# Designing a nanobody against an XRE family regulator

A protein surface that mixes charged and nonpolar groups poses a chemical problem: a binder must cover the greasy parts without stranding polar groups that would otherwise be satisfied by water. Our site is of this kind, a stretch of helices and loops on an XRE family transcriptional regulator from the Terrabacteria group.

Target sequence: MVGDVEVDGERLRRLRRERALSQQGLKRIAGVAQSTISELESGKRSAKLRTVRILAEALGVEPKELMKQTRARSSQASRRGTAAEG

Starting nanobody: QVQLVESGGGLVQAGGSLRLSCAASGFTFSEHIMHWYRQAPGKEREWVAAIDGEEGDTHYADSVKGRFTISRDNAKNTVYLQMNSLKPEDTAVYYCNVGFVPSDGSFGLYWGQGTQVTVSS

Predicted complex (target, then binder):
Amino acid sequence: MVGDVEVDGERLRRLRRERALSQQGLKRIAGVAQSTISELESGKRSAKLRTVRILAEALGVEPKELMKQTRARSSQASRRGTAAEG
Amino acid sequence: QVQLVESGGGLVQAGGSLRLSCAASGFTFSEHIMHWYRQAPGKEREWVAAIDGEEGDTHYADSVKGRFTISRDNAKNTVYLQMNSLKPEDTAVYYCNVGFVPSDGSFGLYWGQGTQVTVSS
């Protein structure tokens, strides 16, 4: 409960694949076990917030990009810019 | 304060080369993964390449593999992107970024202002 977040497994997989990383490749960069990456991508488990932040650091994205959407998020804003942070 | 400043962009003929630089300050540069992204007009920002801080392993998007080389000089706190065999589709603003989790457990993601690369056919 505390510190556990639901990961958007499809988005994690997409971001990893866009970077030409195997699950083993992401493990090397992030230090997260490959089985954990596999389970997160397939939706079989949640993750500690620290794990999400470590993966986000490795992928160069905001942690919220790895989390499942909530109703508080603009669900599909007219253009929902993946506006670069900057 | 974390600052990232890109430079080295410009206009180049297709087939040509450019070397981008990203000067970094305000954090322990050598310990962090550095990324390059790019954004063409009307498109979403696209990840390009990354270099980790400890072993210097490099990673590339399929669209640039074999043509671009990322490197770093930890003495100068600078990451580079050597771009060869440039194509019009490489035209974009190029950004470097860094994310890190400080000891207090928060998260920060920092971007430079970008440098324009224009490749004419």

Residues are numbered sequentially along each chain, not by an antibody scheme. All structures and binding changes here come from computation, and none is measured at the bench. Each mutant is built from, and compared with, the best design so far, called the parent sequence. Edits always refer to the binder.

## 1. H35N+L109E

His35 in CDR1 hydrogen-bonds to the backbone of target Glu57 and Ala58, while Leu109 in CDR3 lies against target Gly60, Val61 and Glu62. According to the prediction, the mutant binds worse than the parent sequence. No reliable pose emerges. The shorter asparagine may miss the backbone, or the new glutamate may repel target Glu62; the pair cannot separate these possibilities.

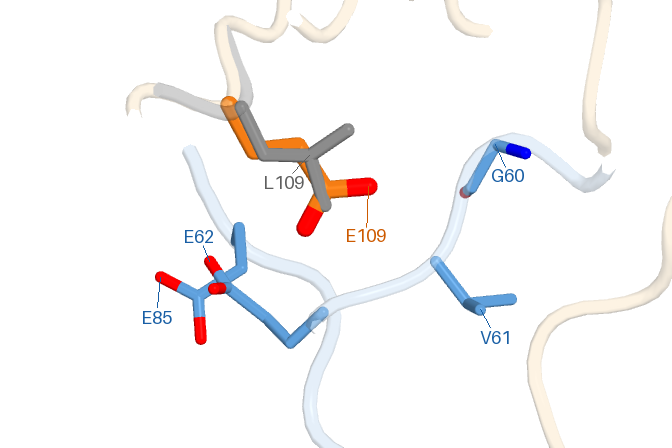
L109E overlaid on the earlier pose near target Gly60, Val61 and Glu62, with the old side chain gray, the new one orange and target residues blue. These views use one predicted model apiece and draw its polar contacts as dashes; only those that persist from model to model count as bonds in the text.

## 2. G99K

Gly99 in CDR3 only grazes target Glu57. The G99K mutant shows poorer predicted binding, and its placement is uncertain. Lysine could in principle pair with that glutamate, but there may be no room for a long side chain here.

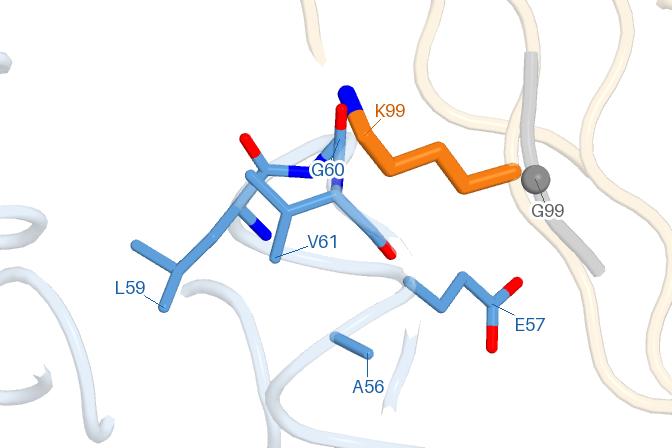
G99K overlaid on the earlier pose near target Ala56, Glu57 and Leu59.

## 3. V101Y+G105Y

In CDR3, Val101 rests against target Arg53, and the backbone of Gly105 hydrogen-bonds to the same arginine. The double mutant is predicted to underperform the parent sequence. With no dependable pose, we can only suspect that one or both rings crowd the loop.

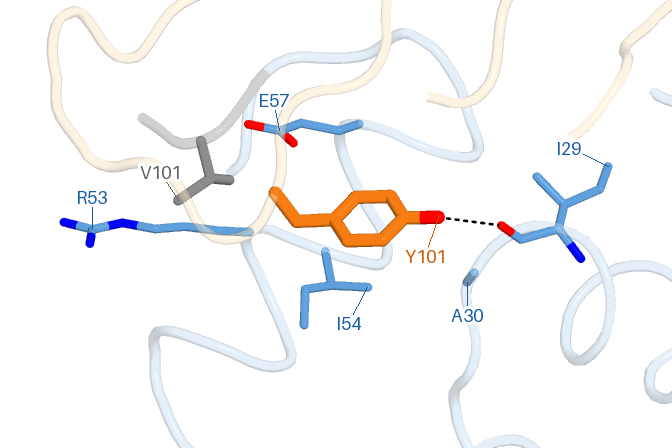
V101Y near target Arg53, Ile54 and Glu57.

## 4. P102Y

Pro102 in CDR3 has no persistent contact with the target. On this prediction, P102Y would make binding stronger, and the mutant becomes the parent sequence. The tyrosine merely brushes target Arg50, but neighbouring Val101 now also meets target Ile54 and Glu57. Removing proline's backbone constraint may let the loop settle closer.

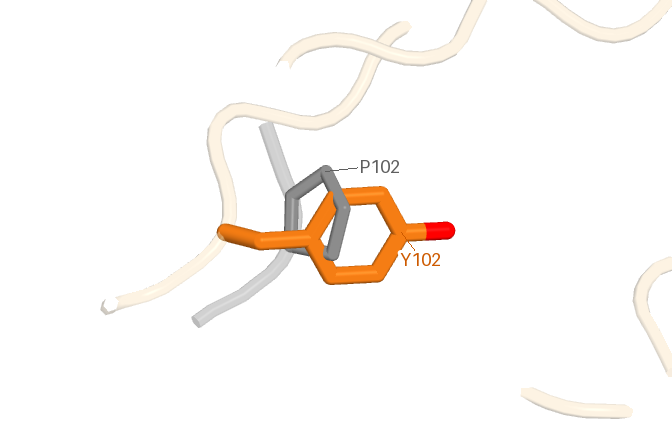
P102Y, with no target residue near enough to draw.

## 5. G105L+F107Y

Gly105 supplies the backbone hydrogen bond to target Arg53, and Phe107, also in CDR3, nestles among target Arg53, Ala56, Glu57 and Pro63. When both edits are applied, predicted binding weakens sharply. No pose is well supported. Leucine may distort the loop, or the tyrosine hydroxyl may fit poorly.

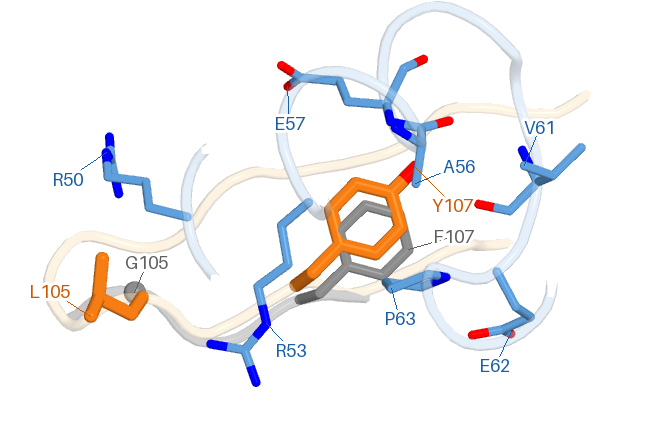
G105L+F107Y overlaid on the earlier pose near target Arg53, Ala56, Glu57 and Pro63.

## 6. F100G

Phe100 in CDR3 makes only glancing contact with target Glu57. If we introduce F100G, we see much looser predicted binding and no trustworthy pose. So marginal a contact does not explain the loss; the ring may instead support the shape of CDR3.

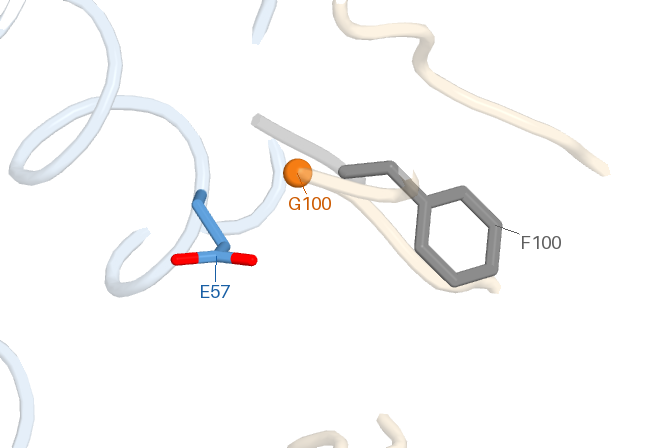
F100G overlaid on the earlier pose beside target Glu57.

## 7. D57G

Asp57 in CDR2 forms a salt bridge with target Arg28. According to the prediction, D57G binds about as well as the parent sequence, which is retained. Glycine makes no lasting contact, suggesting that the bridge adds little. Exposed ion pairs often barely repay the cost of displacing water.

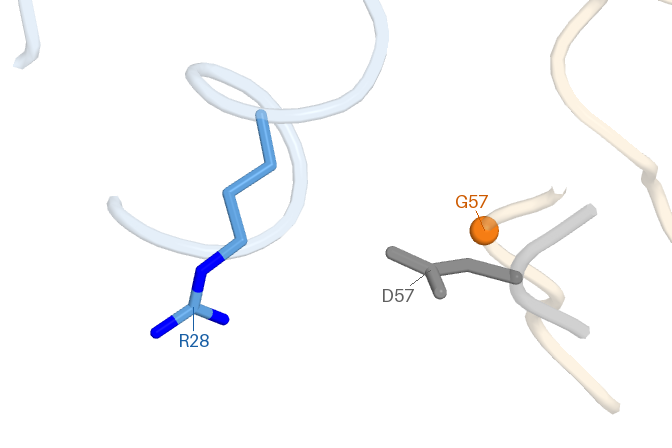
D57G beside target Arg28.

## 8. H35R

In the current parent sequence, His35 hydrogen-bonds to the backbone of target Ala58 and lies against target Leu59 and Gly60. The H35R mutant shows far poorer predicted binding, without a settled pose. Arginine can donate hydrogen bonds too, but is probably too long for a position so close to the target's main chain.

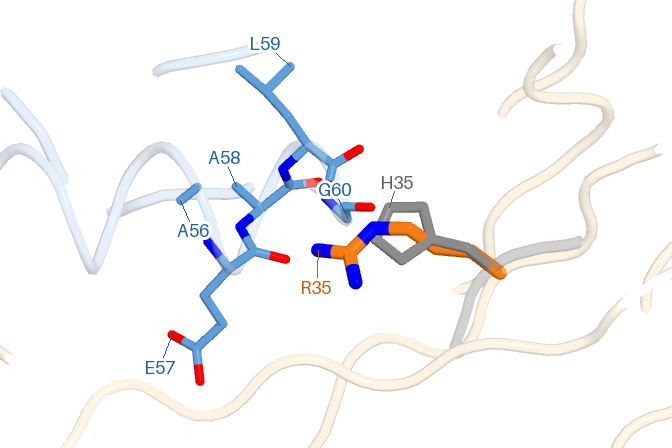
H35R overlaid on the earlier pose near target Ala58, Leu59 and Gly60.

## 9. F107G

Phe107 spans target Arg53, Ala56, Glu57 and Pro63. The binder with F107G is predicted to fall far short of the parent sequence. Its position on the target is unresolved, and deleting the ring presumably empties an important packing site.

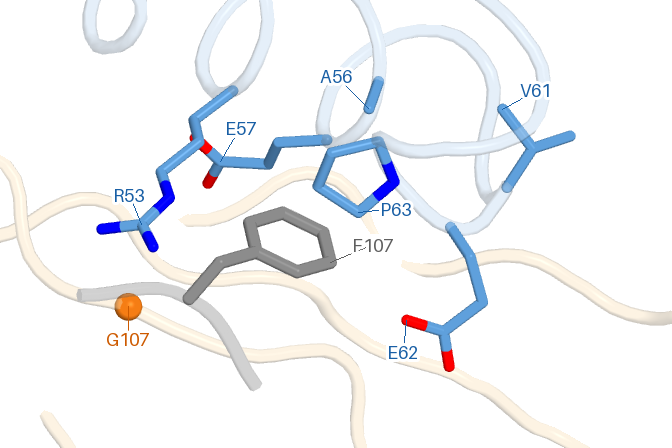
F107G near target Arg53, Ala56, Glu57 and Pro63.

## 10. I33L+F107Y

Ile33 in CDR1 touches target Ile29, while Phe107 sits between target Arg53 and Pro63. On this prediction, the pair would make binding much weaker. No clear pose results. F107Y is shared with mutant 5, which casts suspicion on the hydroxyl, but the edit is never tested alone.

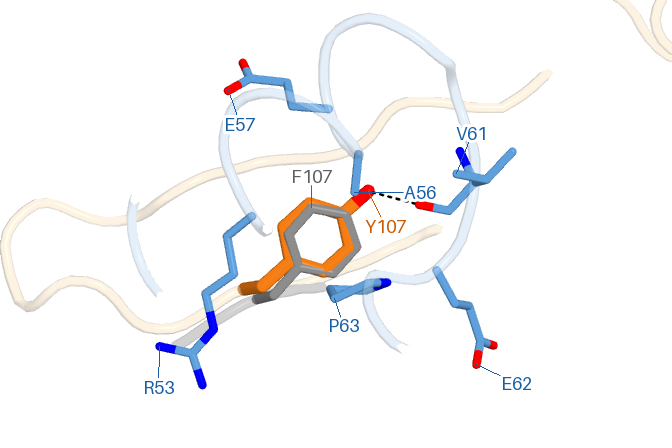
F107Y near target Arg53, Ala56, Glu57 and Pro63.

## 11. D57L+V101I

Asp57 pairs with target Arg28, and Val101 contacts target Arg53, Ile54 and Glu57. When these edits are applied, predicted binding strengthens greatly, giving a new parent sequence.

Leu57 now lies along target Arg28, and Ile101 against target Arg53 and Ile54. Elsewhere, binder Glu55 takes over the salt bridge to Arg28, binder His35 regains its hydrogen bond to the backbone of target Glu57, and binder His59 reaches target Arg19. Arginine's hydrocarbon stem plausibly suits these aliphatic partners, although neither edit can be credited alone.

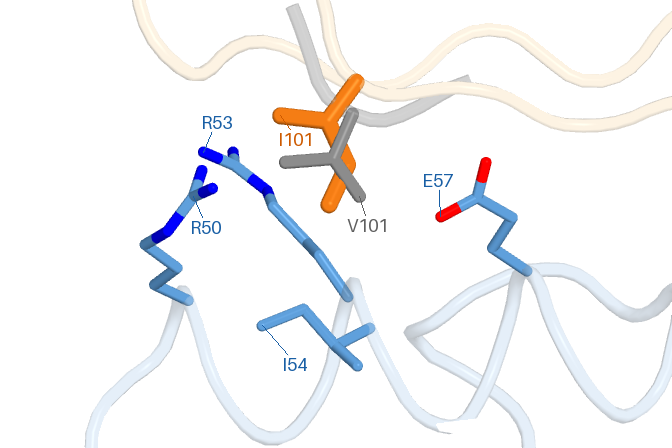
V101I near target Arg50, Arg53, Ile54 and Glu57.

## 12. F107L

Phe107 still contacts target Arg53, Ala56, Glu57 and Pro63. If we introduce F107L, we see far looser predicted binding and no convincing pose. Leucine is also nonpolar, so the site seems to need the ring's size or flat shape as well.

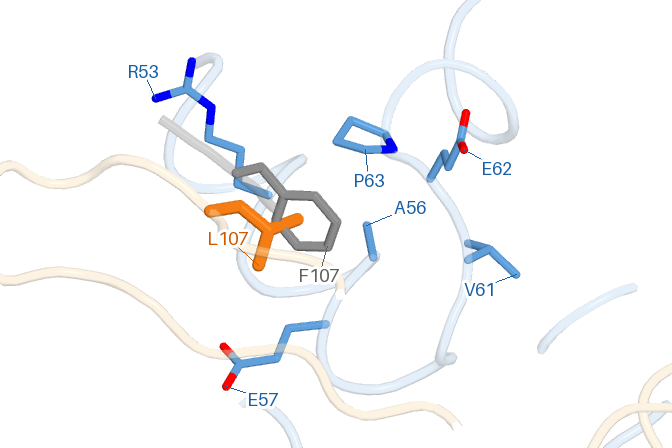
F107L near target Arg53, Ala56, Glu57 and Pro63.

## 13. E55G

Glu55 in CDR2 now holds the salt bridge to target Arg28. According to the prediction, E55G binds better than the parent sequence and replaces it. Glycine has no stable target contact, so the contacts do not explain the gain. Added flexibility may help CDR2 sit more comfortably.

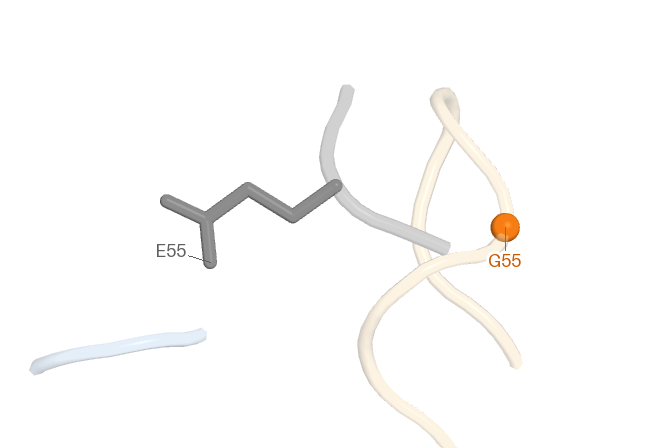
E55G with the old binder overlaid on the new pose, and no target residue near enough to draw.

## 14. L109G

Leu109 covers target Val61 and Glu62. The L109G mutant shows much poorer predicted binding. Glycine scarcely reaches target Glu62, and although binder Phe107 gains contact there, binder Asn97 loses its hydrogen bond to the backbone of target Gly60. Leucine probably both supplies packing and keeps that neighbouring bond aligned.

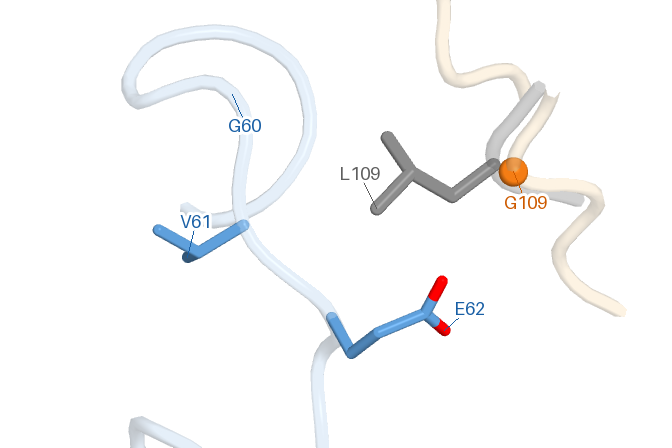
L109G near target Gly60, Val61 and Glu62.

## 15. F107V

Phe107 retains its contacts with target Arg53, Ala56, Glu57 and Pro63. The binder with F107V is predicted to underperform the parent sequence badly, with no secure placement. Like glycine and leucine, valine probably cannot fill the space the ring occupies.

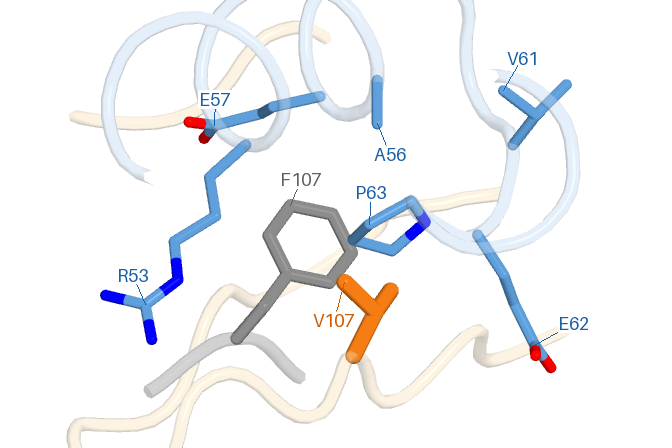
F107V near target Arg53, Ala56, Glu57 and Pro63.

## 16. H59K+L109N

His59 in CDR2 rests on target Arg19, Leu21 and Ile29, and Leu109 on target Val61 and Glu62. On this prediction, the edits would make binding far weaker. The pose is indeterminate. Lysine may repel target Arg19, and asparagine may cover target Val61 poorly; either could account for the result.

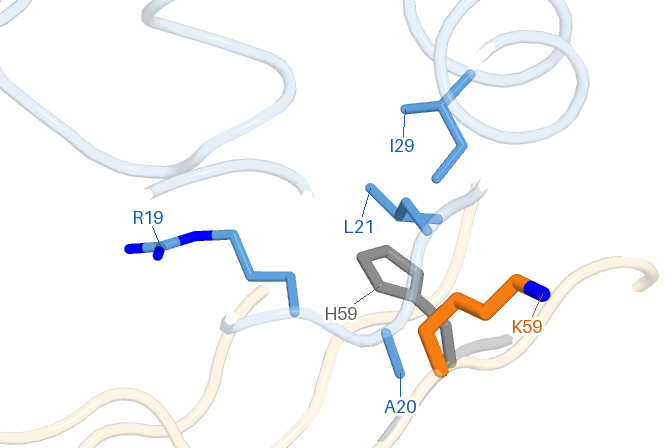
H59K near target Arg19, Leu21 and Ile29.

## What this target asks of a binder

The best design is mutant 13, which carries E55G+D57L+V101I+P102Y. Its modelled interface is confident, and its predicted binding is far better than that of the starting nanobody.

Final sequence: QVQLVESGGGLVQAGGSLRLSCAASGFTFSEHIMHWYRQAPGKEREWVAAIDGEGGLTHYADSVKGRFTISRDNAKNTVYLQMNSLKPEDTAVYYCNVGFIYSDGSFGLYWGQGTQVTVSS

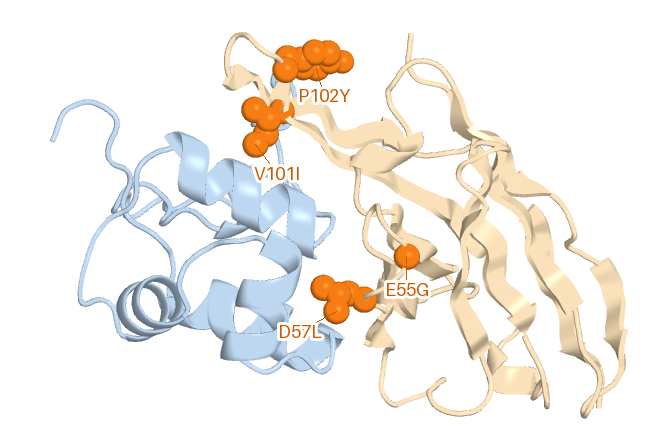
The final complex, with the target pale blue, the binder pale orange and side chains that differ from the start as orange spheres.

The predictions favor shaped nonpolar packing around a set of hydrogen bonds to the target's backbone. Binder Phe107 should keep its ring between target Arg53 and Pro63, and binder Leu109 its nonpolar bulk over target Val61 and Glu62. Between these features, the backbone from target Glu57 to Gly60 takes hydrogen bonds from the binder's compact His35, Asn97 and framework Tyr37. Binder Ile33, Trp47 and His59 cover the patch around target Arg19, Leu21 and Ile29, though none is tested alone.

Beside target Arg28 and Arg53, the predictions favor the aliphatic pair of binder Leu57 and Ile101, and the salt bridges to Arg28 appear dispensable. They also prefer glycine to glutamate at binder position 55 and tyrosine to proline at 102, and they favor keeping Phe100, although these residues have little direct contact.

The edits to avoid are those that shrink binder residues 100, 107 or 109, or put long cationic side chains at 35 or 99. Bulk at Gly105 and a hydroxyl on Phe107 are also suspect, though the evidence comes only from paired edits.